Antibody variants against a Streptomyces Big-1 domain

An exposed phenylalanine marks this site on the target, a Big-1 domain-containing protein from Streptomyces. Its ring lies on a face of beta strands, among valines, small polar residues and arginines, with a glycine-rich loop nearby.

Target sequence: MTYTMEALSGNGQGVERGERFAPLVVRLVSEEDGNPVGGAVVSYFVDDSQGTGTDFHGGSPVRVTSTIDGTATTDVPLVAGDSAGQVTIRVTADSANCTLKLTVR

Starting antibody Fv: VH: QVQLVQSGAEVKKPGSSVKVSCKASGYTFNNSIINWVRQAPGQGLEYLGIIVVIFDYTNYNEKFKGRVTITADKSTSTAYMELSSLRSEDTAVYYCARSSFDGDANSDDDFVWGQGTMVTVSS VL: DVVMTQSPLSLPVTLGQPASISCRSSQSLVQSNGHTMLYWFQQRPGQSPRRLIYQASNRASGVPDRFSGSGSGTDFTLKISRVEAEDVGVYYCMQTKTLRITFGQGTKLEIK

Predicted starting complex, target first:
Amino acid sequence: MTYTMEALSGNGQGVERGERFAPLVVRLVSEEDGNPVGGAVVSYFVDDSQGTGTDFHGGSPVRVTSTIDGTATTDVPLVAGDSAGQVTIRVTADSANCTLKLTVR
Amino acid sequence: QVQLVQSGAEVKKPGSSVKVSCKASGYTFNNSIINWVRQAPGQGLEYLGIIVVIFDYTNYNEKFKGRVTITADKSTSTAYMELSSLRSEDTAVYYCARSSFDGDANSDDDFVWGQGTMVTVSS
Amino acid sequence: DVVMTQSPLSLPVTLGQPASISCRSSQSLVQSNGHTMLYWFQQRPGQSPRRLIYQASNRASGVPDRFSGSGSGTDFTLKISRVEAEDVGVYYCMQTKTLRITFGQGTKLEIK
Repeated sequence: MTYTMEALSGNGQGVERGERFAPLVVRLVSEEDGNPVGGAVVSYFVDDSQGTGTDFHGGSPVRVTSTIDGTATTDVPLVAGDSAGQVTIRVTADSANCTLKLTVR
Repeated sequence: QVQLVQSGAEVKKPGSSVKVSCKASGYTFNNSIINWVRQAPGQGLEYLGIIVVIFDYTNYNEKFKGRVTITADKSTSTAYMELSSLRSEDTAVYYCARSSFDGDANSDDDFVWGQGTMVTVSS
Repeated sequence: DVVMTQSPLSLPVTLGQPASISCRSSQSLVQSNGHTMLYWFQQRPGQSPRRLIYQASNRASGVPDRFSGSGSGTDFTLKISRVEAEDVGVYYCMQTKTLRITFGQGTKLEIK
């Protein structure tokens, strides 16, 4: 139905070039009753407009299914590229979305 | 049901630009990835790029480096693909196709194709 | 890029006989959610591509049951159990595991 999404972990990370970011965790809840939303497909897109070279192993998007507590966690490494800069991770599930801002140092 | 209606055929001179439109109906446009693909006469299908509508996020085939621009107008549920600096080898049918974020949508609403737009580039 | 390789590229078939088309990807098309991101399309002469199979083995709505898809990982097959005249056209496999979608070269099916 109608969901909201919030970033639980991983937003605001900075790592050195070539290093891995910690997993990105979001949570889905229903706007109607506030209950967690399990079984929803969550897609993580890497928006690398500054050209850092950052991506997930195997490319984006990465898609994972939310657990019964409404959380979704990336299960593929996100690796910082060769150039310093900001990377935006855009996350969607149905009409719900959020963004995470990451830094390559 | 999702329908994609593209703009009409165009004849262009080398060096000019073409802008093809793709109007969507039947689904929320914001929940779409609009894919652009072309097919030269007698040839296979070739990716040009995409737009993830809700984020205005684009990704392009590097083969076309700097010549392709994809945009979307949410108020009219219309995506556009513009190809500049046209060459004779750009003669092709250009398609838009809608896909869902998760690739697991109902079978009727994933990878619906427009009717195609013939672009002919000749002197 | 994920490279998609089809064989054969030309497939003359006798009316009423079976046909089989192979597609191989350069990497696994299985996502972490367990779904296999492979499609088969039919393109009749002069028409837009029409989706036949999604997720490697699921028949799209309105597609006759003589069409079936199988395979997983990197090796996939489209089968037509009894070819009819209306099946003439070019068949493509396509992957959507990555945002940059890629296609096989196409298999031209003709009645001989």

All structures and binding effects here are computed, not measured. Binder residues carry H: or L: for the heavy or light chain, and target residues have no prefix. Numbering is sequential along each chain. Each round is compared with the parent, the best design so far.

Round 1 puts aspartate in place of L:Asn33 and leucine in place of L:Thr98. The asparagine, in CDR-L1, grazes Val41, Arg63 and Thr65, while the threonine, in CDR-L3, brushes Gly58, Ser60 and Pro61. The variant is predicted to underperform the parent. It has no reliable pose, and this round cannot separate the mutations.

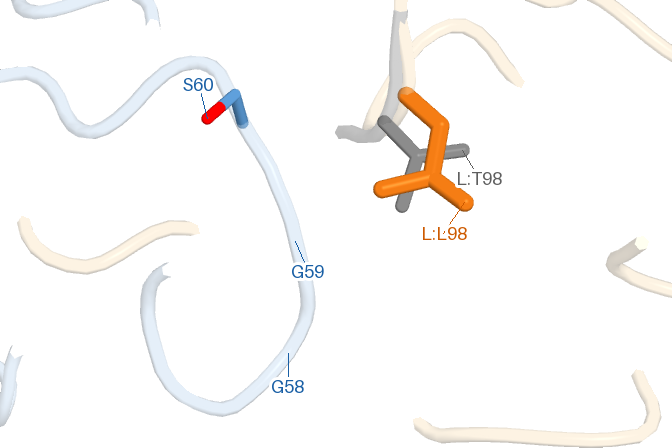
Leucine in place of L:Thr98 near Gly58, Gly59 and Ser60, with the old side chain gray, the new one orange and target residues blue. Each close-up shows one of several predicted models, with close polar atoms joined by dashes; the discussion ignores those that don't recur across predictions.

Round 2 tests aspartate in place of L:Asn33 alone, at the fringe of Val41, Arg63 and Thr65. Against the parent, modelled binding is weaker. No dependable pose emerges, so the cause is unclear, but a negative charge near Arg63 brings no automatic reward.

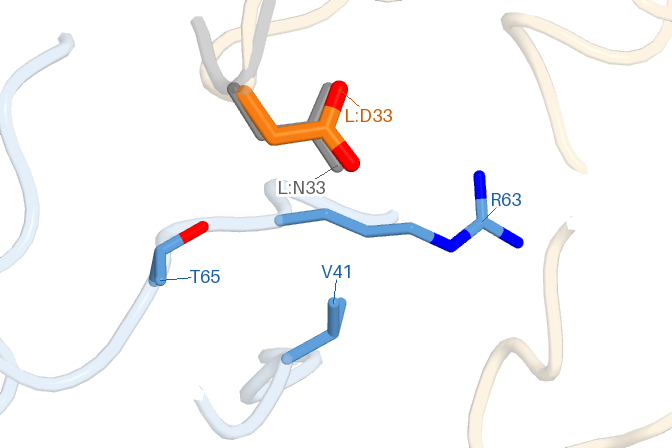
Aspartate in place of L:Asn33, overlaid on the parent's pose, with Val41, Arg63 and Thr65.

Round 3 puts tryptophan in place of H:Ser100, a CDR-H3 residue that just reaches Arg63. No net effect on binding is predicted. The indole finds no lasting target contact, which probably explains why its bulk is tolerated. The serine stays.

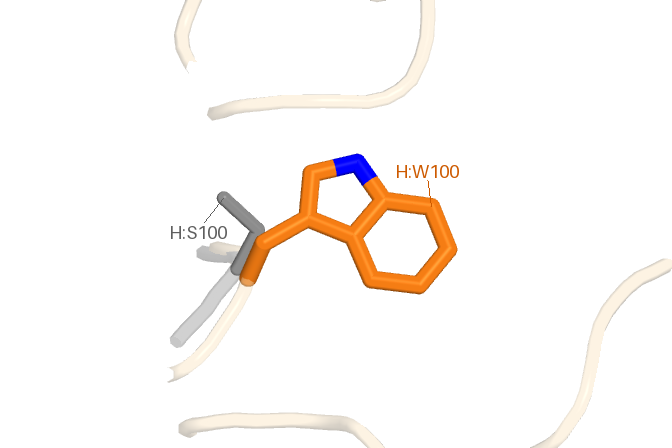
Tryptophan in place of H:Ser100, with no target residue close enough to draw.

Round 4 places arginine at L:Ser32, where the CDR-L1 serine hydrogen-bonds to the Arg63 backbone. The calculation suggests far poorer binding. The pose is uncertain, but a long cationic side chain plausibly cannot reproduce a short hydroxyl's bond, especially beside a target arginine.

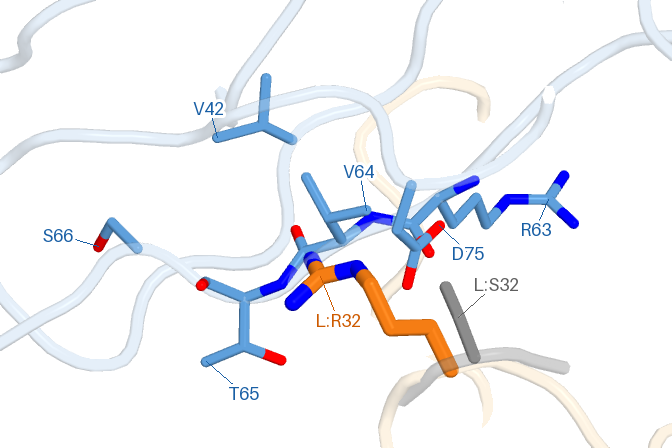
Arginine in place of L:Ser32, overlaid on the parent's pose, with Arg63, Val64, Thr65 and Asp75.

Round 5 tries threonine in place of L:Ser32, the same partner of the Arg63 backbone. The variant is predicted to perform like the parent. Threonine keeps the hydrogen bond and rests against Asp75, suggesting that a small hydroxyl side chain suits this position. The parent is unchanged.

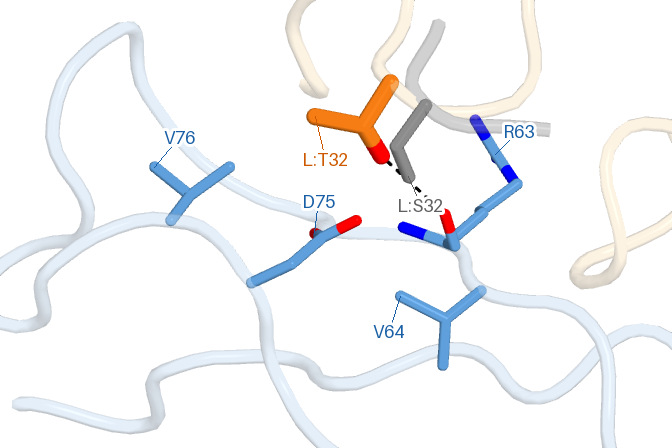
Threonine in place of L:Ser32, with Arg63, Val64, Asp75 and Val76.

Round 6 puts tyrosine in place of H:Asp102, which lies against Val41 from CDR-H3. Computed binding is far weaker than the parent's. The variant cannot be placed with confidence, so crowding by the ring and loss of the charge are both only possibilities.

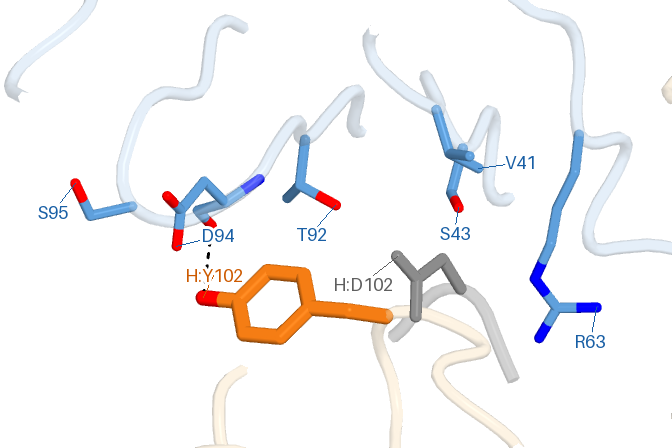
Tyrosine in place of H:Asp102, with Val41, Ser43, Arg63 and Asp94.

Round 7 combines alanine in place of H:Ile33, in CDR-H1, with tyrosine in place of L:Leu99, in CDR-L3. Both original residues press on Phe45, and the leucine also meets Pro61 and shares a backbone hydrogen bond with Ser60. The predicted result is impaired binding, with no trustworthy pose. Shrinking one side chain and enlarging the other may spoil the fit around Phe45, though neither can be blamed individually.

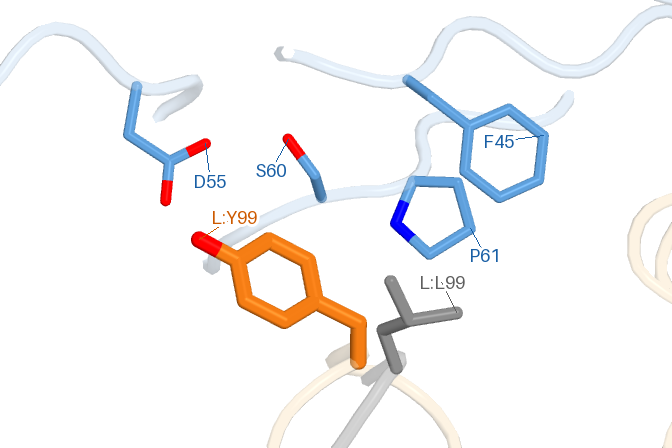
Tyrosine in place of L:Leu99, with Phe45, Asp55, Ser60 and Pro61.

Round 8 puts arginine in place of H:Gly103, which skims Arg63 from CDR-H3. Modelling suggests poorer binding. The pose is unresolved, but the loop may need glycine's small size or backbone freedom.

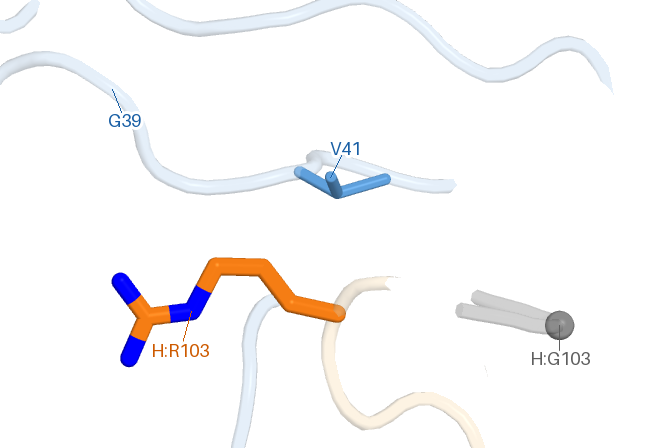
Arginine in place of H:Gly103, overlaid on the parent's pose, with Gly39 and Val41.

Round 9 pairs glutamine in place of H:Phe55 with tyrosine in place of L:Gln31. The CDR-H2 phenylalanine covers Arg90, Thr92 and Asn97, while the CDR-L1 glutamine lightly touches Pro61 and Arg63. The variant is predicted to fall far below the parent, and no convincing pose forms. Losing the ring's broad packing is a plausible cause, but the light-chain mutation may contribute.

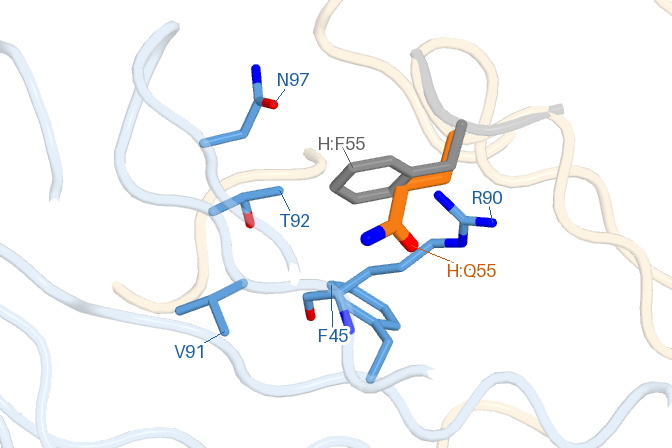
Glutamine in place of H:Phe55, overlaid on the parent's pose, with Phe45, Arg90, Thr92 and Asn97.

Round 10 puts phenylalanine in place of H:Tyr57, a CDR-H2 residue that hydrogen-bonds to the Val46 backbone and leans on Asp47. Against the parent, predicted binding is far stronger. The ring gives up the hydrogen bond, keeps Asp47 and now meets Phe45 and Arg90. Removing the hydroxyl probably frees it to settle against the target's aromatic ring, a fit worth more than the lost bond. This variant becomes the parent.

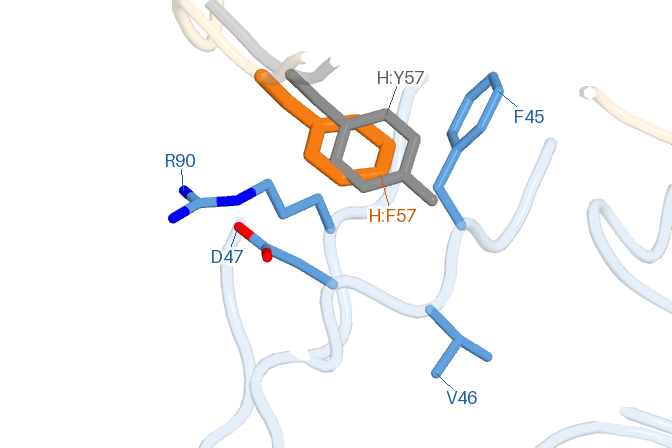
Phenylalanine in place of H:Tyr57, with Phe45, Val46, Asp47 and Arg90.

Round 11 puts tyrosine in place of L:Met37, a CDR-L1 residue with no persistent target contact. Enhanced binding is predicted. The tyrosine lies against Arg63, L:Gln27 gains packing and a hydrogen bond at the Gly58 backbone, and L:Gln31 bonds to the Arg63 backbone. Aromatic rings are good partners for arginine, and this one may also help seat its whole loop. The mutation is carried forward.

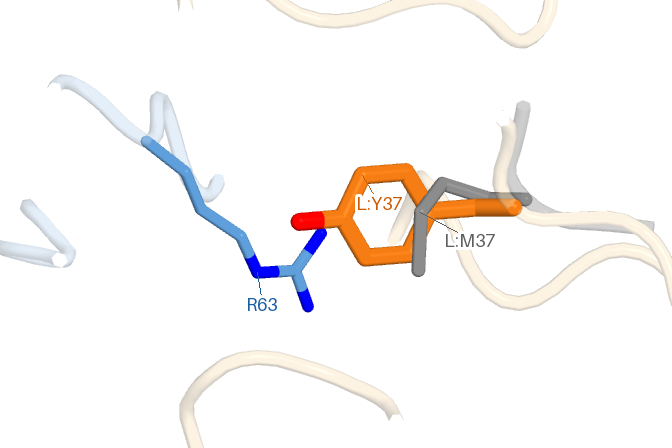
Tyrosine in place of L:Met37, with Arg63.

Round 12 returns to aspartate in place of L:Asn33, which in this parent touches Arg63 and Val64 and shares a backbone hydrogen bond with Arg63. The calculation suggests unchanged binding. Aspartate keeps that bond and contacts Val41 and Arg63, while L:Ser32 gains a backbone bond to Arg63. The contrast with round 2 suggests that the mutation's cost depends on the surrounding interface. The asparagine stays.

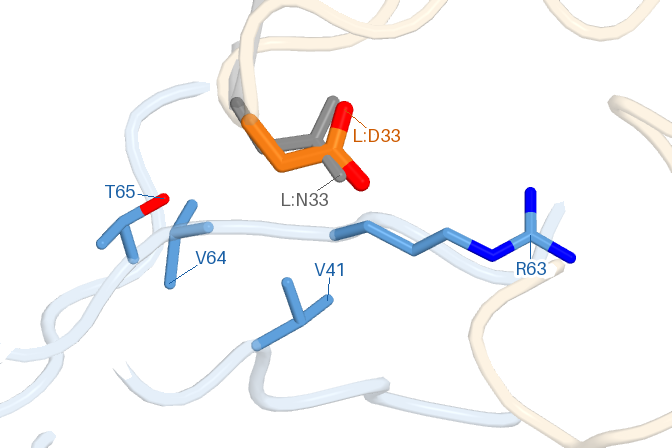
Aspartate in place of L:Asn33, with Val41, Arg63, Val64 and Thr65.

Round 13 combines leucine in place of H:Asn31 with valine in place of H:Phe101. The CDR-H1 asparagine touches Ser95. The CDR-H3 phenylalanine sits against Phe45 and Thr92, with backbone hydrogen bonds to Ser43 and Arg63. The variant is predicted to outperform the parent, and both mutations are kept.

Valine preserves the phenylalanine's contacts, so they evidently need no ring, and leucine reaches Asp94 as well as Ser95. H:Val52 gains contact with Phe45, H:Ile54 with Ser95 and H:Phe55 with Val91. Meanwhile L:Gln27 loses its bond to Gly58, and L:Gln31 and L:Tyr37 stop packing against Arg63. The heavy chain seems to settle closer at some cost to the light chain, though neither mutation can take the credit alone.

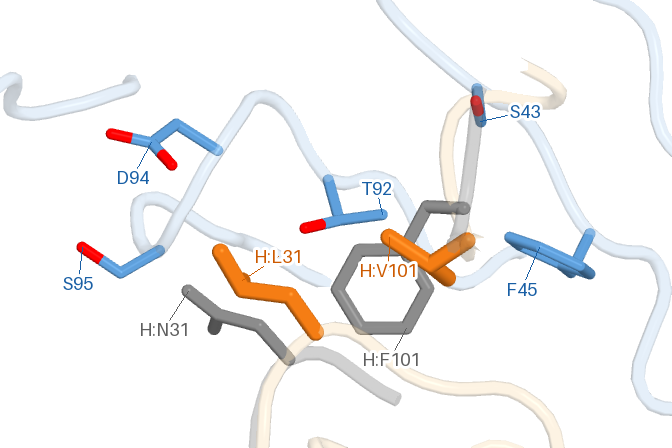
Valine in place of H:Phe101 and leucine in place of H:Asn31, with Ser43, Phe45, Thr92, Asp94 and Ser95.

Round 14 puts asparagine in place of L:Lys97, a CDR-L3 residue in marginal contact with Gly58, Ser60 and Pro61. Modelled binding is equivalent to the parent's. The asparagine forms a backbone bond with Ser60 as L:Leu99 loses its own. L:Gln31 meets Gly59 but drops its bond to Arg63, and H:Leu31 leaves Ser95. Gains and losses appear to cancel, and the lysine stays.

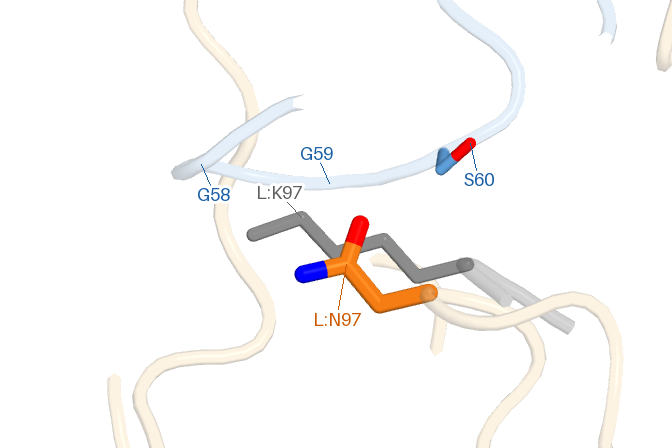
Asparagine in place of L:Lys97, with Gly58, Gly59 and Ser60.

Round 15 puts tryptophan in place of H:Asp102, which now has a backbone hydrogen bond to Arg63 besides its Val41 contact. The expected result is impaired binding. Tryptophan keeps both and reaches Asp94, and the light-chain contacts lost in round 13 return. However, H:Val101 loses its backbone bond to Arg63, suggesting that the ring displaces CDR-H3.

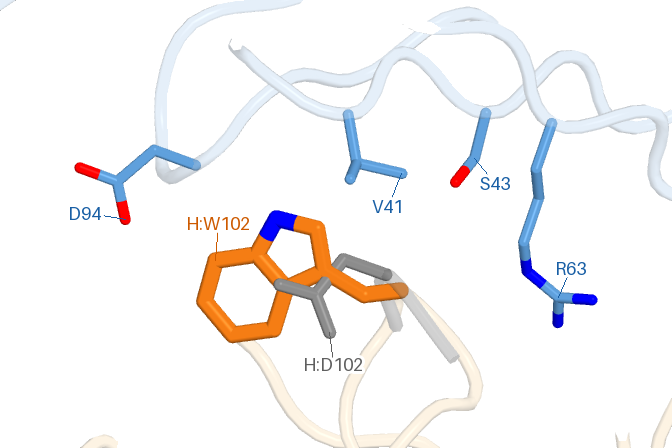
Tryptophan in place of H:Asp102, with Val41, Ser43, Arg63 and Asp94.

Round 16 tries phenylalanine in place of H:Asp102, starting from the same Val41 and Arg63 contacts. Modelling suggests far poorer binding. The ring abandons both for Ala93 and Asp94, and H:Val101 again loses its Arg63 bond while the same light-chain contacts return. Every aromatic tried here lowers predicted binding, the largest by the least, so size alone is no explanation. Loop geometry and the lost carboxylate may both matter.

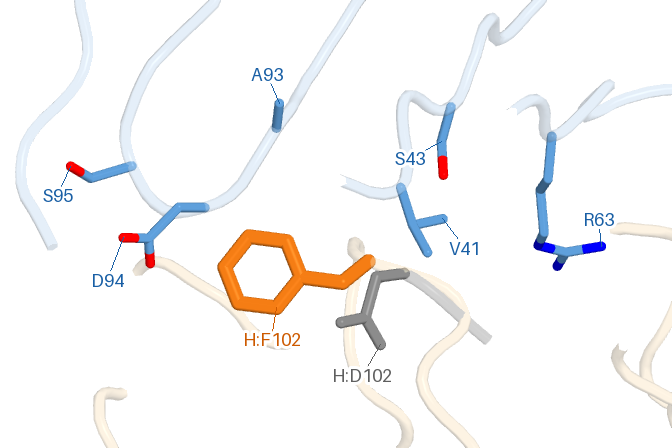
Phenylalanine in place of H:Asp102, with Val41, Arg63, Ala93 and Asp94.

Round 17 puts tyrosine in place of H:Gly103, still only brushing Arg63. The variant is predicted to underperform the parent by a wide margin. Tyrosine and L:Gln31 lie against Arg63, and L:Gln27 regains its Gly58 bond. But H:Val101 loses its Arg63 bond, H:Leu31 leaves Asp94, and H:Asp102 leaves Val41 and comes close to the like charge of Asp94. As with arginine here, a large side chain probably distorts the loop.

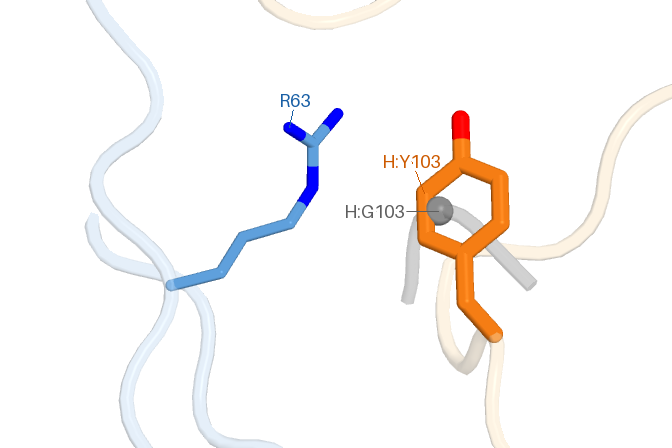
Tyrosine in place of H:Gly103, with Arg63.

The best design is the round 13 variant, carrying H:Leu31, H:Phe57, H:Val101 and L:Tyr37. It is predicted to bind far better than the start, with a confidently modelled interface.

Final sequence: VH: QVQLVQSGAEVKKPGSSVKVSCKASGYTFNLSIINWVRQAPGQGLEYLGIIVVIFDFTNYNEKFKGRVTITADKSTSTAYMELSSLRSEDTAVYYCARSSVDGDANSDDDFVWGQGTMVTVSS VL: DVVMTQSPLSLPVTLGQPASISCRSSQSLVQSNGHTYLYWFQQRPGQSPRRLIYQASNRASGVPDRFSGSGSGTDFTLKISRVEAEDVGVYYCMQTKTLRITFGQGTKLEIK

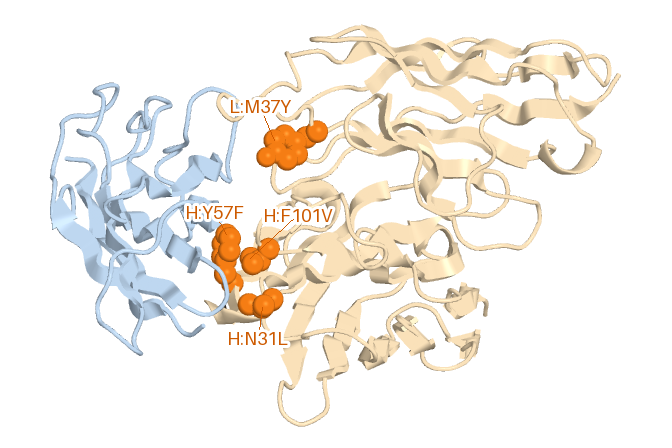
The whole final complex, with the target pale blue, the binder pale orange and side chains that differ from the start as orange spheres.

The predictions favor a nonpolar surround for Phe45, built from H:Ile33, H:Val52, H:Val101, L:Leu99 and H:Phe57, where phenylalanine is much preferred to tyrosine. Alongside it, the ring of H:Phe55 covers Arg90, Val91, Thr92 and Asn97, while aliphatic H:Leu31 and H:Ile54 meet the loop at Ser95. Around Arg63 they favor hydrogen bonds, from the CDR-H3 backbone at H:Val101 and H:Asp102 and from L:Gln31, with a small hydroxyl at L:Ser32 facing Asp75. Tyrosine is favored over L:Met37, although its direct contact does not persist. The changes to avoid are aromatics at H:Asp102, large side chains at H:Gly103 and arginine at L:Ser32. Extra contacts elsewhere are not predicted to make up for disturbing CDR-H3's hold on Arg63.